A binder for this site has to solve a mixed chemical problem. Acidic and basic side chains stand beside nonpolar ones on a surface of helices and loops, and every polar group that the binder covers gives up water and needs something in return. The target is a VOC family protein from a Chloroflexota bacterium, possibly just one domain of it, and the binder is a nanobody.

Target sequence: MRAGRRSNVCGGDEMGITGMDHVEVWAKDMQESLAFYTDVLGFRHLRTTVAHRPDGTAHEQACITLGGMMVELIAAPAERASEEVDVGRMGVKAIALTVEDMEATAAALRERGVTFVQEPKSGSSFNGWRAEILDPNGIGIELREWIGDSIHNETWQPASDAVSRTA

Starting nanobody: EVQLVESGGGLVQTGDSLRLSCAASGSLSGLRFMAWFRQAPGKQRELVARVDKDGNLQYADFAKVRFTISRDTAKQTVYLQMSSLRPEDTAVYYCAVNILWRYYWGQGTQVTVSS

This is the structural model for those sequences.
Amino acid sequence: MRAGRRSNVCGGDEMGITGMDHVEVWAKDMQESLAFYTDVLGFRHLRTTVAHRPDGTAHEQACITLGGMMVELIAAPAERASEEVDVGRMGVKAIALTVEDMEATAAALRERGVTFVQEPKSGSSFNGWRAEILDPNGIGIELREWIGDSIHNETWQPASDAVSRTA
Amino acid sequence: EVQLVESGGGLVQTGDSLRLSCAASGSLSGLRFMAWFRQAPGKQRELVARVDKDGNLQYADFAKVRFTISRDTAKQTVYLQMSSLRPEDTAVYYCAVNILWRYYWGQGTQVTVSS
């Protein structure tokens, strides 16, 4: 019988999947990627460890977190570090991050030399702003500012009009 | 830590050429790119050209026909060869490096192109 701790509802916890633990990102250059995610995007660095691939070679693996989202940066093998991300290939399109103030965030990113793939604009299906940048490995990062309610609340409704914002 | 020294500016005539140099001292560990920017009076500083750590080049539209950026990795030096200069090229030219997502700037060198 449960005693002193309740992490689930009786009868509803047989699934065993309780949340998203992390995503893994190949890091072409660990120093550059770590600085991007921590110093530029504000992730907190939890730890870096050395792990071994099946062929015995060592590589760095860094755990970083922001707002309950964890990312593992995995050092890419040297021969793969020059690979371009094929934007036409099916797969994970982007990691989306919530921002509090799109205008201020975009200005700060530009001051760091981050180039926008898509400049900030009003959302087409939600009340707020969106933009898109690339991480140093060519992975898409969506920036999303919700104005008012967000899809994460049960009462959210899609916006019929895009939010107007002077750019 | 890293220090940048520009040289090669001056007063020239329309149609002249000029070569700017920028020497970096200190460590370039974590370098993403070296670049030239310019700032004309009353205007925002703008990118002219950059070269990344792998040698890939990028030019602003106004520069890509008339200007050439190059780098001597052994000397930690970046150059800007400017040709067919025009009065609208008059500006302070700044050398910059971007190391681990931070810009470091030189003091700038004046280029003045007279009619």

Residues are numbered sequentially along each chain, not by an antibody scheme. All structures and binding effects here are computed, so they are presumably reasonable guesses, but none is a measurement. Each step makes a replacement in the reference, the best design so far, and is judged against it.

We begin with Ser29Arg in the binder's CDR1, and if I had to sum up the prediction in a word, it would be better. Serine and arginine both only graze the target's Gln31. Elsewhere, the backbone of binder Trp101 gains a hydrogen bond to target Arg112, so the benefit may be indirect. This variant becomes the reference.

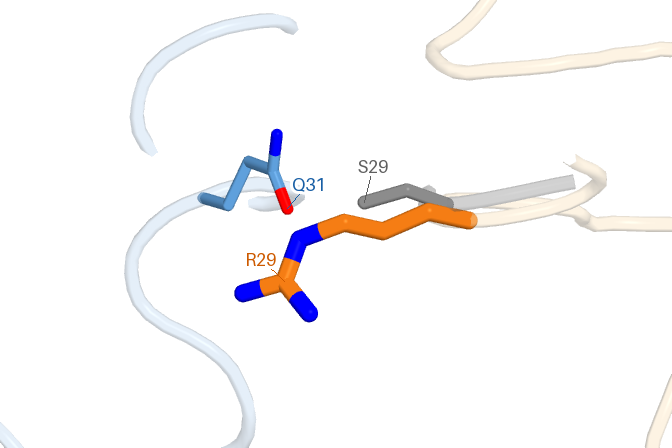
Ser29Arg beside target Gln31, with the old side chain in gray, the new one in orange and target residues in blue. Dashes in these pictures mark polar contacts in a single prediction; a bond that most other predictions lack is treated as absent in the text.

Arg102Pro, in CDR3, is likely a large setback. The arginine sits near the like charge of target Arg112, yet with proline the model cannot place the binder reliably. Proline restricts the backbone and lacks an amide hydrogen, which may disrupt the loop's shape.

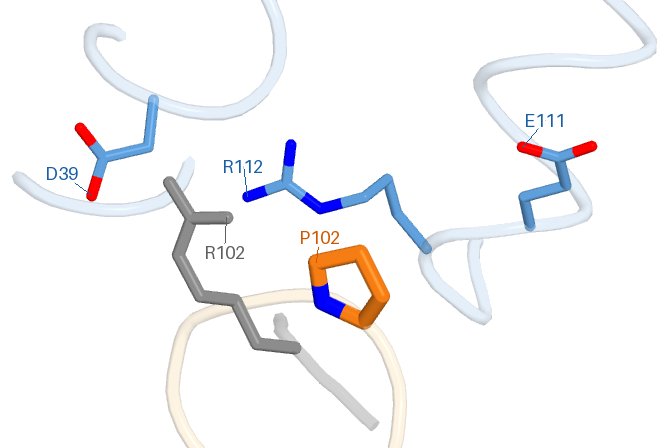
Arg102Pro, laid onto the reference pose, with target Asp39, Glu111 and Arg112.

The predicted binding call for Trp101Phe, also in CDR3, is a gain. Tryptophan lies against target Glu32, Ala35, Phe36, Val40, Val114 and Pro136, a mostly nonpolar patch, and hydrogen-bonds to the Glu32 backbone. Phenylalanine gives up that bond but touches the same residues, while binder Arg102 gains a salt bridge to target Asp39. The smaller ring may simply fit more comfortably, and we carry it forward.

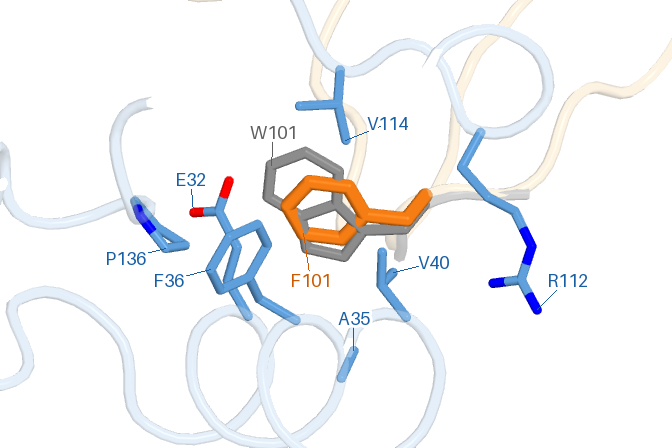
Trp101Phe among target Glu32, Ala35, Phe36, Val40, Arg112, Val114 and Pro136.

With Asp54Tyr in CDR2, the predicted affinity rises. The aspartate has no lasting partner, whereas tyrosine brushes target Lys28 and Ala81. Binder Lys53 gains a salt bridge to target Asp29, and binder Arg32 settles against target Glu32 as binder Leu100 leaves it. Removing a negative charge may free Lys53 to engage the target's acids. Tyr54 joins the reference.

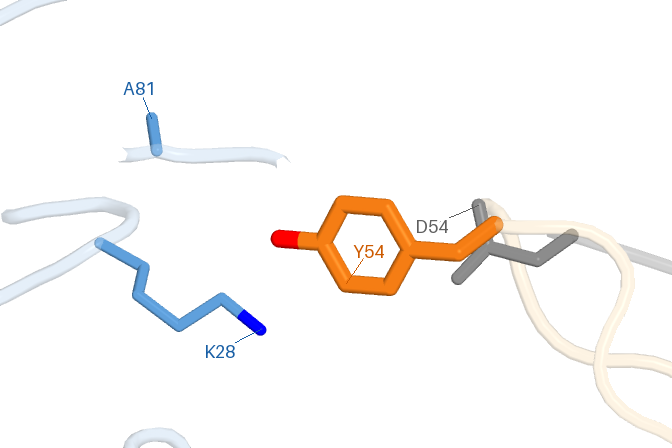
Asp54Tyr near target Lys28 and Ala81.

Summed up briefly, the prediction for Phe101Ile is much worse. The ring's contacts across the nonpolar patch give way to an uncertain binding arrangement. Isoleucine is hydrophobic too, but its shorter, branched shape probably cannot fill the space that a flat ring does.

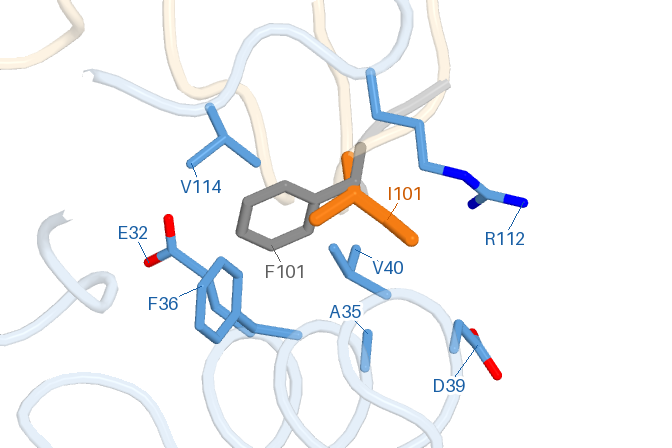
Phe101Ile with target Glu32, Ala35, Phe36, Asp39, Val40, Arg112 and Val114.

Phe101Asp is likely a severe setback. Again no trustworthy pose emerges. Besides losing the ring, this replacement would bury a carboxylate among nonpolar groups and near target Glu32, which should be costly.

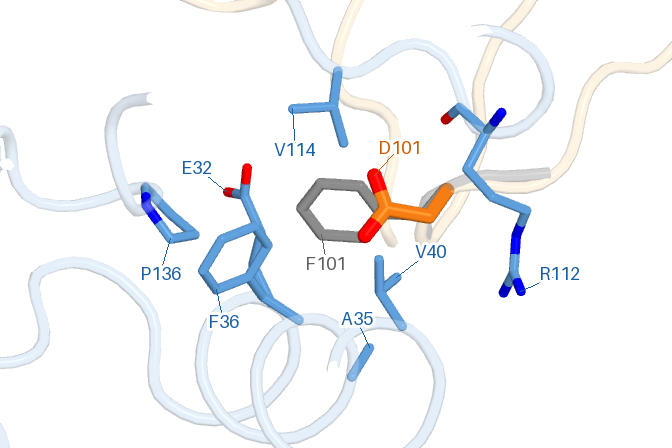
Phe101Asp, laid onto the reference pose, with target Glu32, Ala35, Phe36, Val40, Arg112, Val114 and Pro136.

For Leu100Arg in CDR3, the computed call is a loss. Leucine rests on the target helix at Gln31 and Ala35, while arginine finds no consistent partner. The backbone bond from binder Phe101 to target Arg112 and the bridge from binder Arg102 to target Asp39 also disappear. Acids are nearby, but this spot seems to suit a nonpolar side chain.

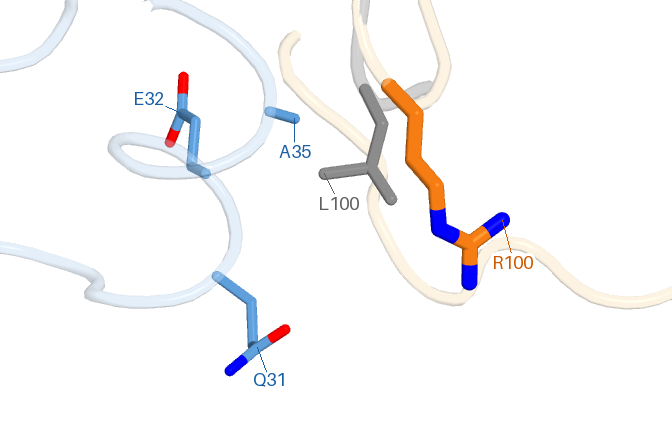
Leu100Arg beside target Gln31, Glu32 and Ala35.

With Arg32Leu in CDR1, the predicted affinity falls sharply. The binder's arginine lies along target Glu32, forms a salt bridge with it and hydrogen-bonds to the backbone of target Gly113. Leucine keeps only the packing against Glu32, which suggests that the polar bonds supply much of the arginine's value.

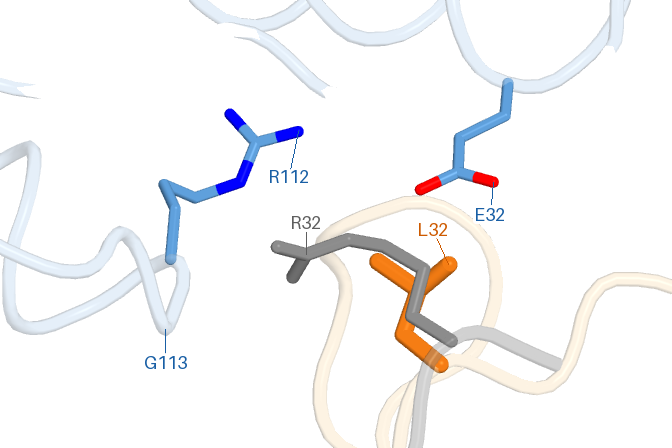
Arg32Leu with target Glu32, Arg112 and Gly113.

In a word, the forecast for Tyr103Asn in CDR3 is worse. Tyrosine covers target Glu111 and Gly113, and asparagine trades that coverage for a hydrogen bond to the Glu111 backbone. Binder Phe33 and Leu100 gain contacts with target Gly113 and Glu32, respectively, but these additions apparently do not repay the loss of the ring.

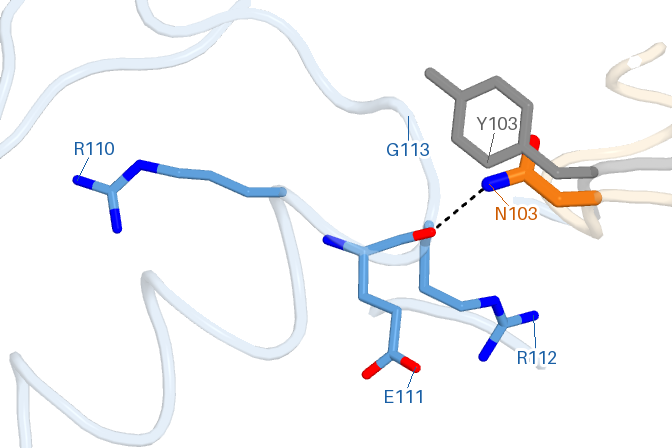
Tyr103Asn beside target Arg110, Glu111, Arg112 and Gly113.

Arg102Ile is likely a wash. Isoleucine makes no persistent contact, so the salt bridge to target Asp39 goes, but so does the repulsion from target Arg112, and the two may cancel. Binder Phe101 also loses its backbone bond to Arg112 and its contact with target Pro136, at no evident net cost. The reference keeps arginine, though proline's earlier trouble now looks like a backbone effect.

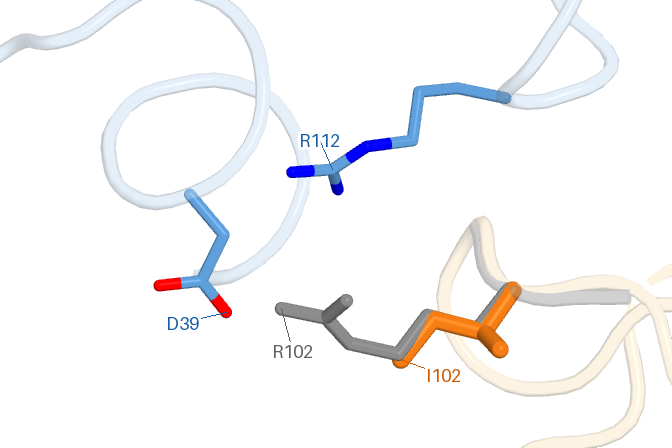
Arg102Ile near target Asp39 and Arg112.

The modelled binding call for Tyr54Phe is a loss. Without the hydroxyl, the light touch on target Lys28 and Ala81 disappears. The hydroxyl may supply reach or favorable polarity, though contacts this faint do not fully explain the result. Removing the original charge may therefore be only part of tyrosine's benefit.

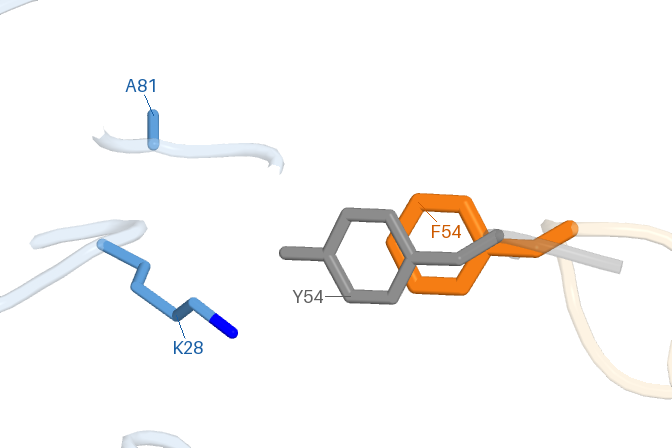
Tyr54Phe near target Lys28 and Ala81.

With Tyr103Phe, the predicted affinity stays about where it was. Phenylalanine still covers target Glu111 and Gly113 and also touches Arg112. Here the ring appears to do the work and the hydroxyl is dispensable, so the same chemical change has different effects at two positions. The reference retains tyrosine.

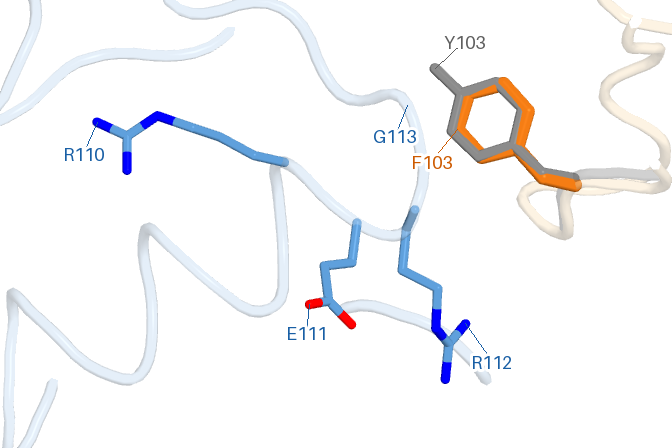
Tyr103Phe beside target Arg110, Glu111, Arg112 and Gly113.

My short summary of the prediction for Arg32Ala is far worse. A methyl group cannot reproduce arginine's bonds to target Glu32 and Gly113, and the model finds no convincing placement for the binder. Together with the leucine result, this points to a need for a long, positively charged hydrogen-bond donor.

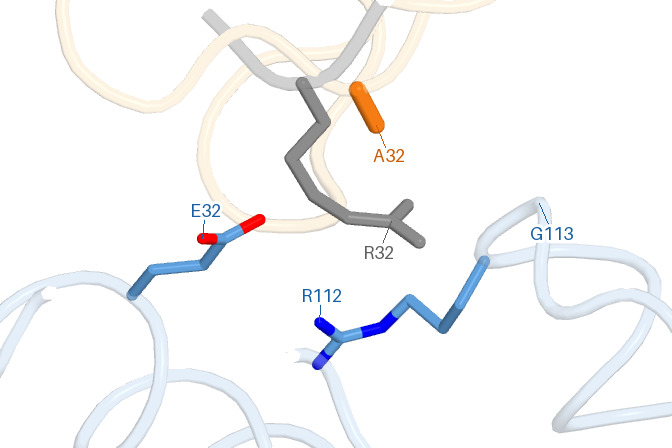
Arg32Ala with target Glu32, Arg112 and Gly113.

Phe33Arg, in CDR1, is likely a major setback. Phenylalanine only skims target Gly113, whereas arginine hydrogen-bonds to its backbone and to target Thr115. Binder Arg29 also engages target Gln31 more closely, while binder Arg50 loses its bond to Thr115. These contacts do not account for so large a loss. Perhaps the ring supports the binder's own loops, or a new charge near binder Arg32 and Arg50 is unfavorable.

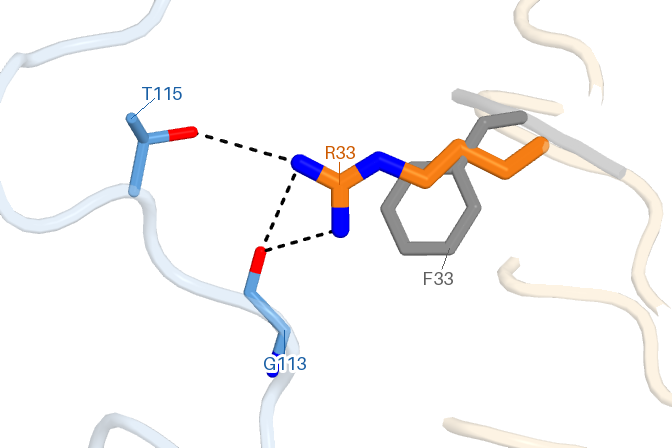
Phe33Arg with target Gly113 and Thr115.

For Arg50Ser in CDR2, the predicted call is essentially no change, and the reference stands. Serine loses arginine's hydrogen bond to target Thr115, and the links from binder Phe101 to target Arg112 and binder Arg102 to target Asp39 also lapse. None seems essential. Since those last links vanish with Leu100Arg too, that loss more plausibly reflects the change at position 100 itself.

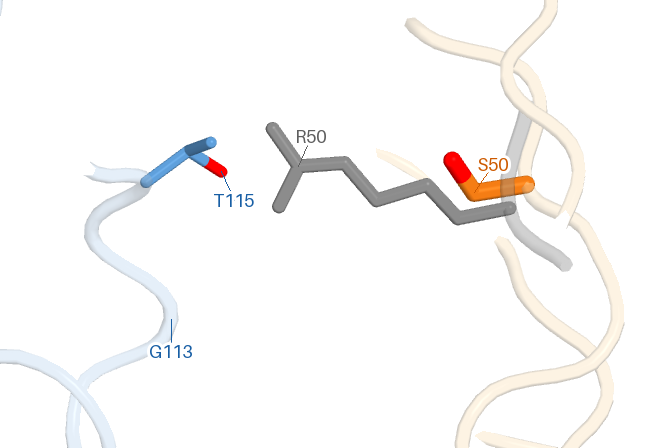
Arg50Ser near target Gly113 and Thr115.

With Lys53Asp in CDR2, the expected affinity drops steeply. Lysine forms salt bridges to target Asp29 and Glu32, while aspartate holds on to nothing and is presumably repelled by both. Binder Arg32 also stops resting against Glu32, and binder Leu100 takes up contact with it.

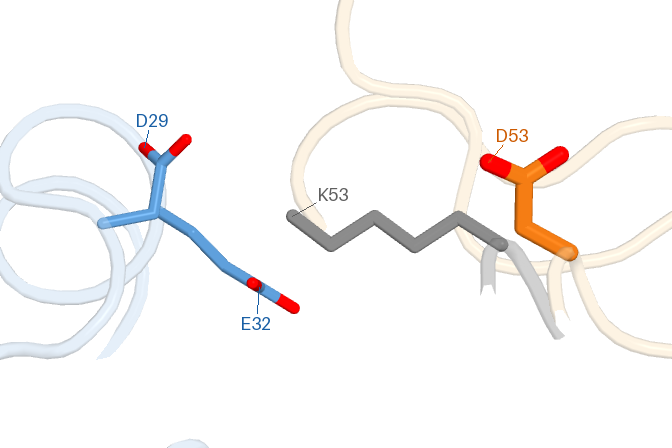
Lys53Asp facing target Asp29 and Glu32.

Put briefly, Tyr103Arg is predicted to be much worse. The ring's contacts with target Glu111 and Gly113 go, and the binder has no dependable pose. Although Glu111 is acidic, the target's Arg110 and Arg112 flank it, so this stretch may disfavor a cation as well as prefer a ring.

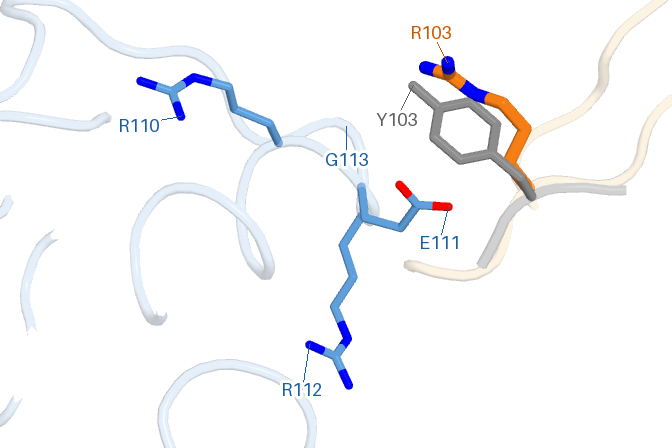
Tyr103Arg beside target Arg110, Glu111, Arg112 and Gly113.

The best design overall is Ser29Arg+Asp54Tyr+Trp101Phe. It is predicted to bind far better than the starting nanobody, although confidence in its modelled interface is only moderate.

Final nanobody: EVQLVESGGGLVQTGDSLRLSCAASGSLRGLRFMAWFRQAPGKQRELVARVDKYGNLQYADFAKVRFTISRDTAKQTVYLQMSSLRPEDTAVYYCAVNILFRYYWGQGTQVTVSS

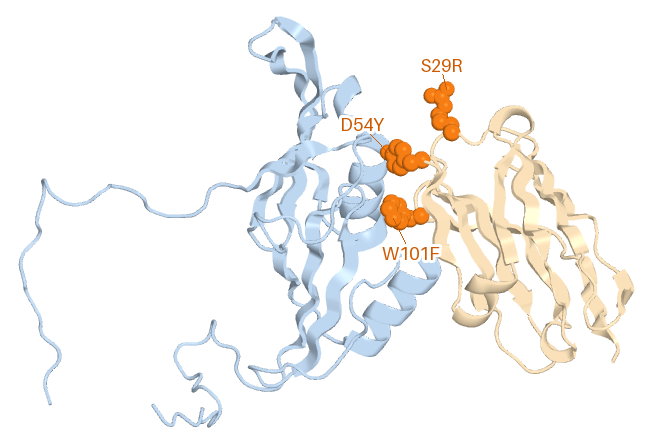
The whole final complex, with the target in pale blue, the binder in pale orange and the side chains that differ from the start as orange spheres.

For this target, the predictions favor an aromatic anchor with positive charges placed beside it. Binder position 101 needs a ring, preferably phenylalanine, against the patch around target Phe36, Val40 and Val114. Binder Arg32 and Lys53 meet the target's Glu32, with lysine also reaching Asp29. Leucine suits position 100 on the target helix, and either tyrosine or phenylalanine suits position 103 over target Glu111 and Gly113. Around this core, the predictions prefer Arg29, Phe33 and Tyr54 in the binder, while position 50 tolerates serine and position 102 isoleucine.

The things to avoid are a branched or acidic side chain at binder position 101, a nonpolar one at 32, an acid at 53, proline at 102, a small polar residue at 103, and arginine at 33, 100 or 103. The core rings and well-placed charges are worth preserving even when giving them up would offer a new hydrogen bond.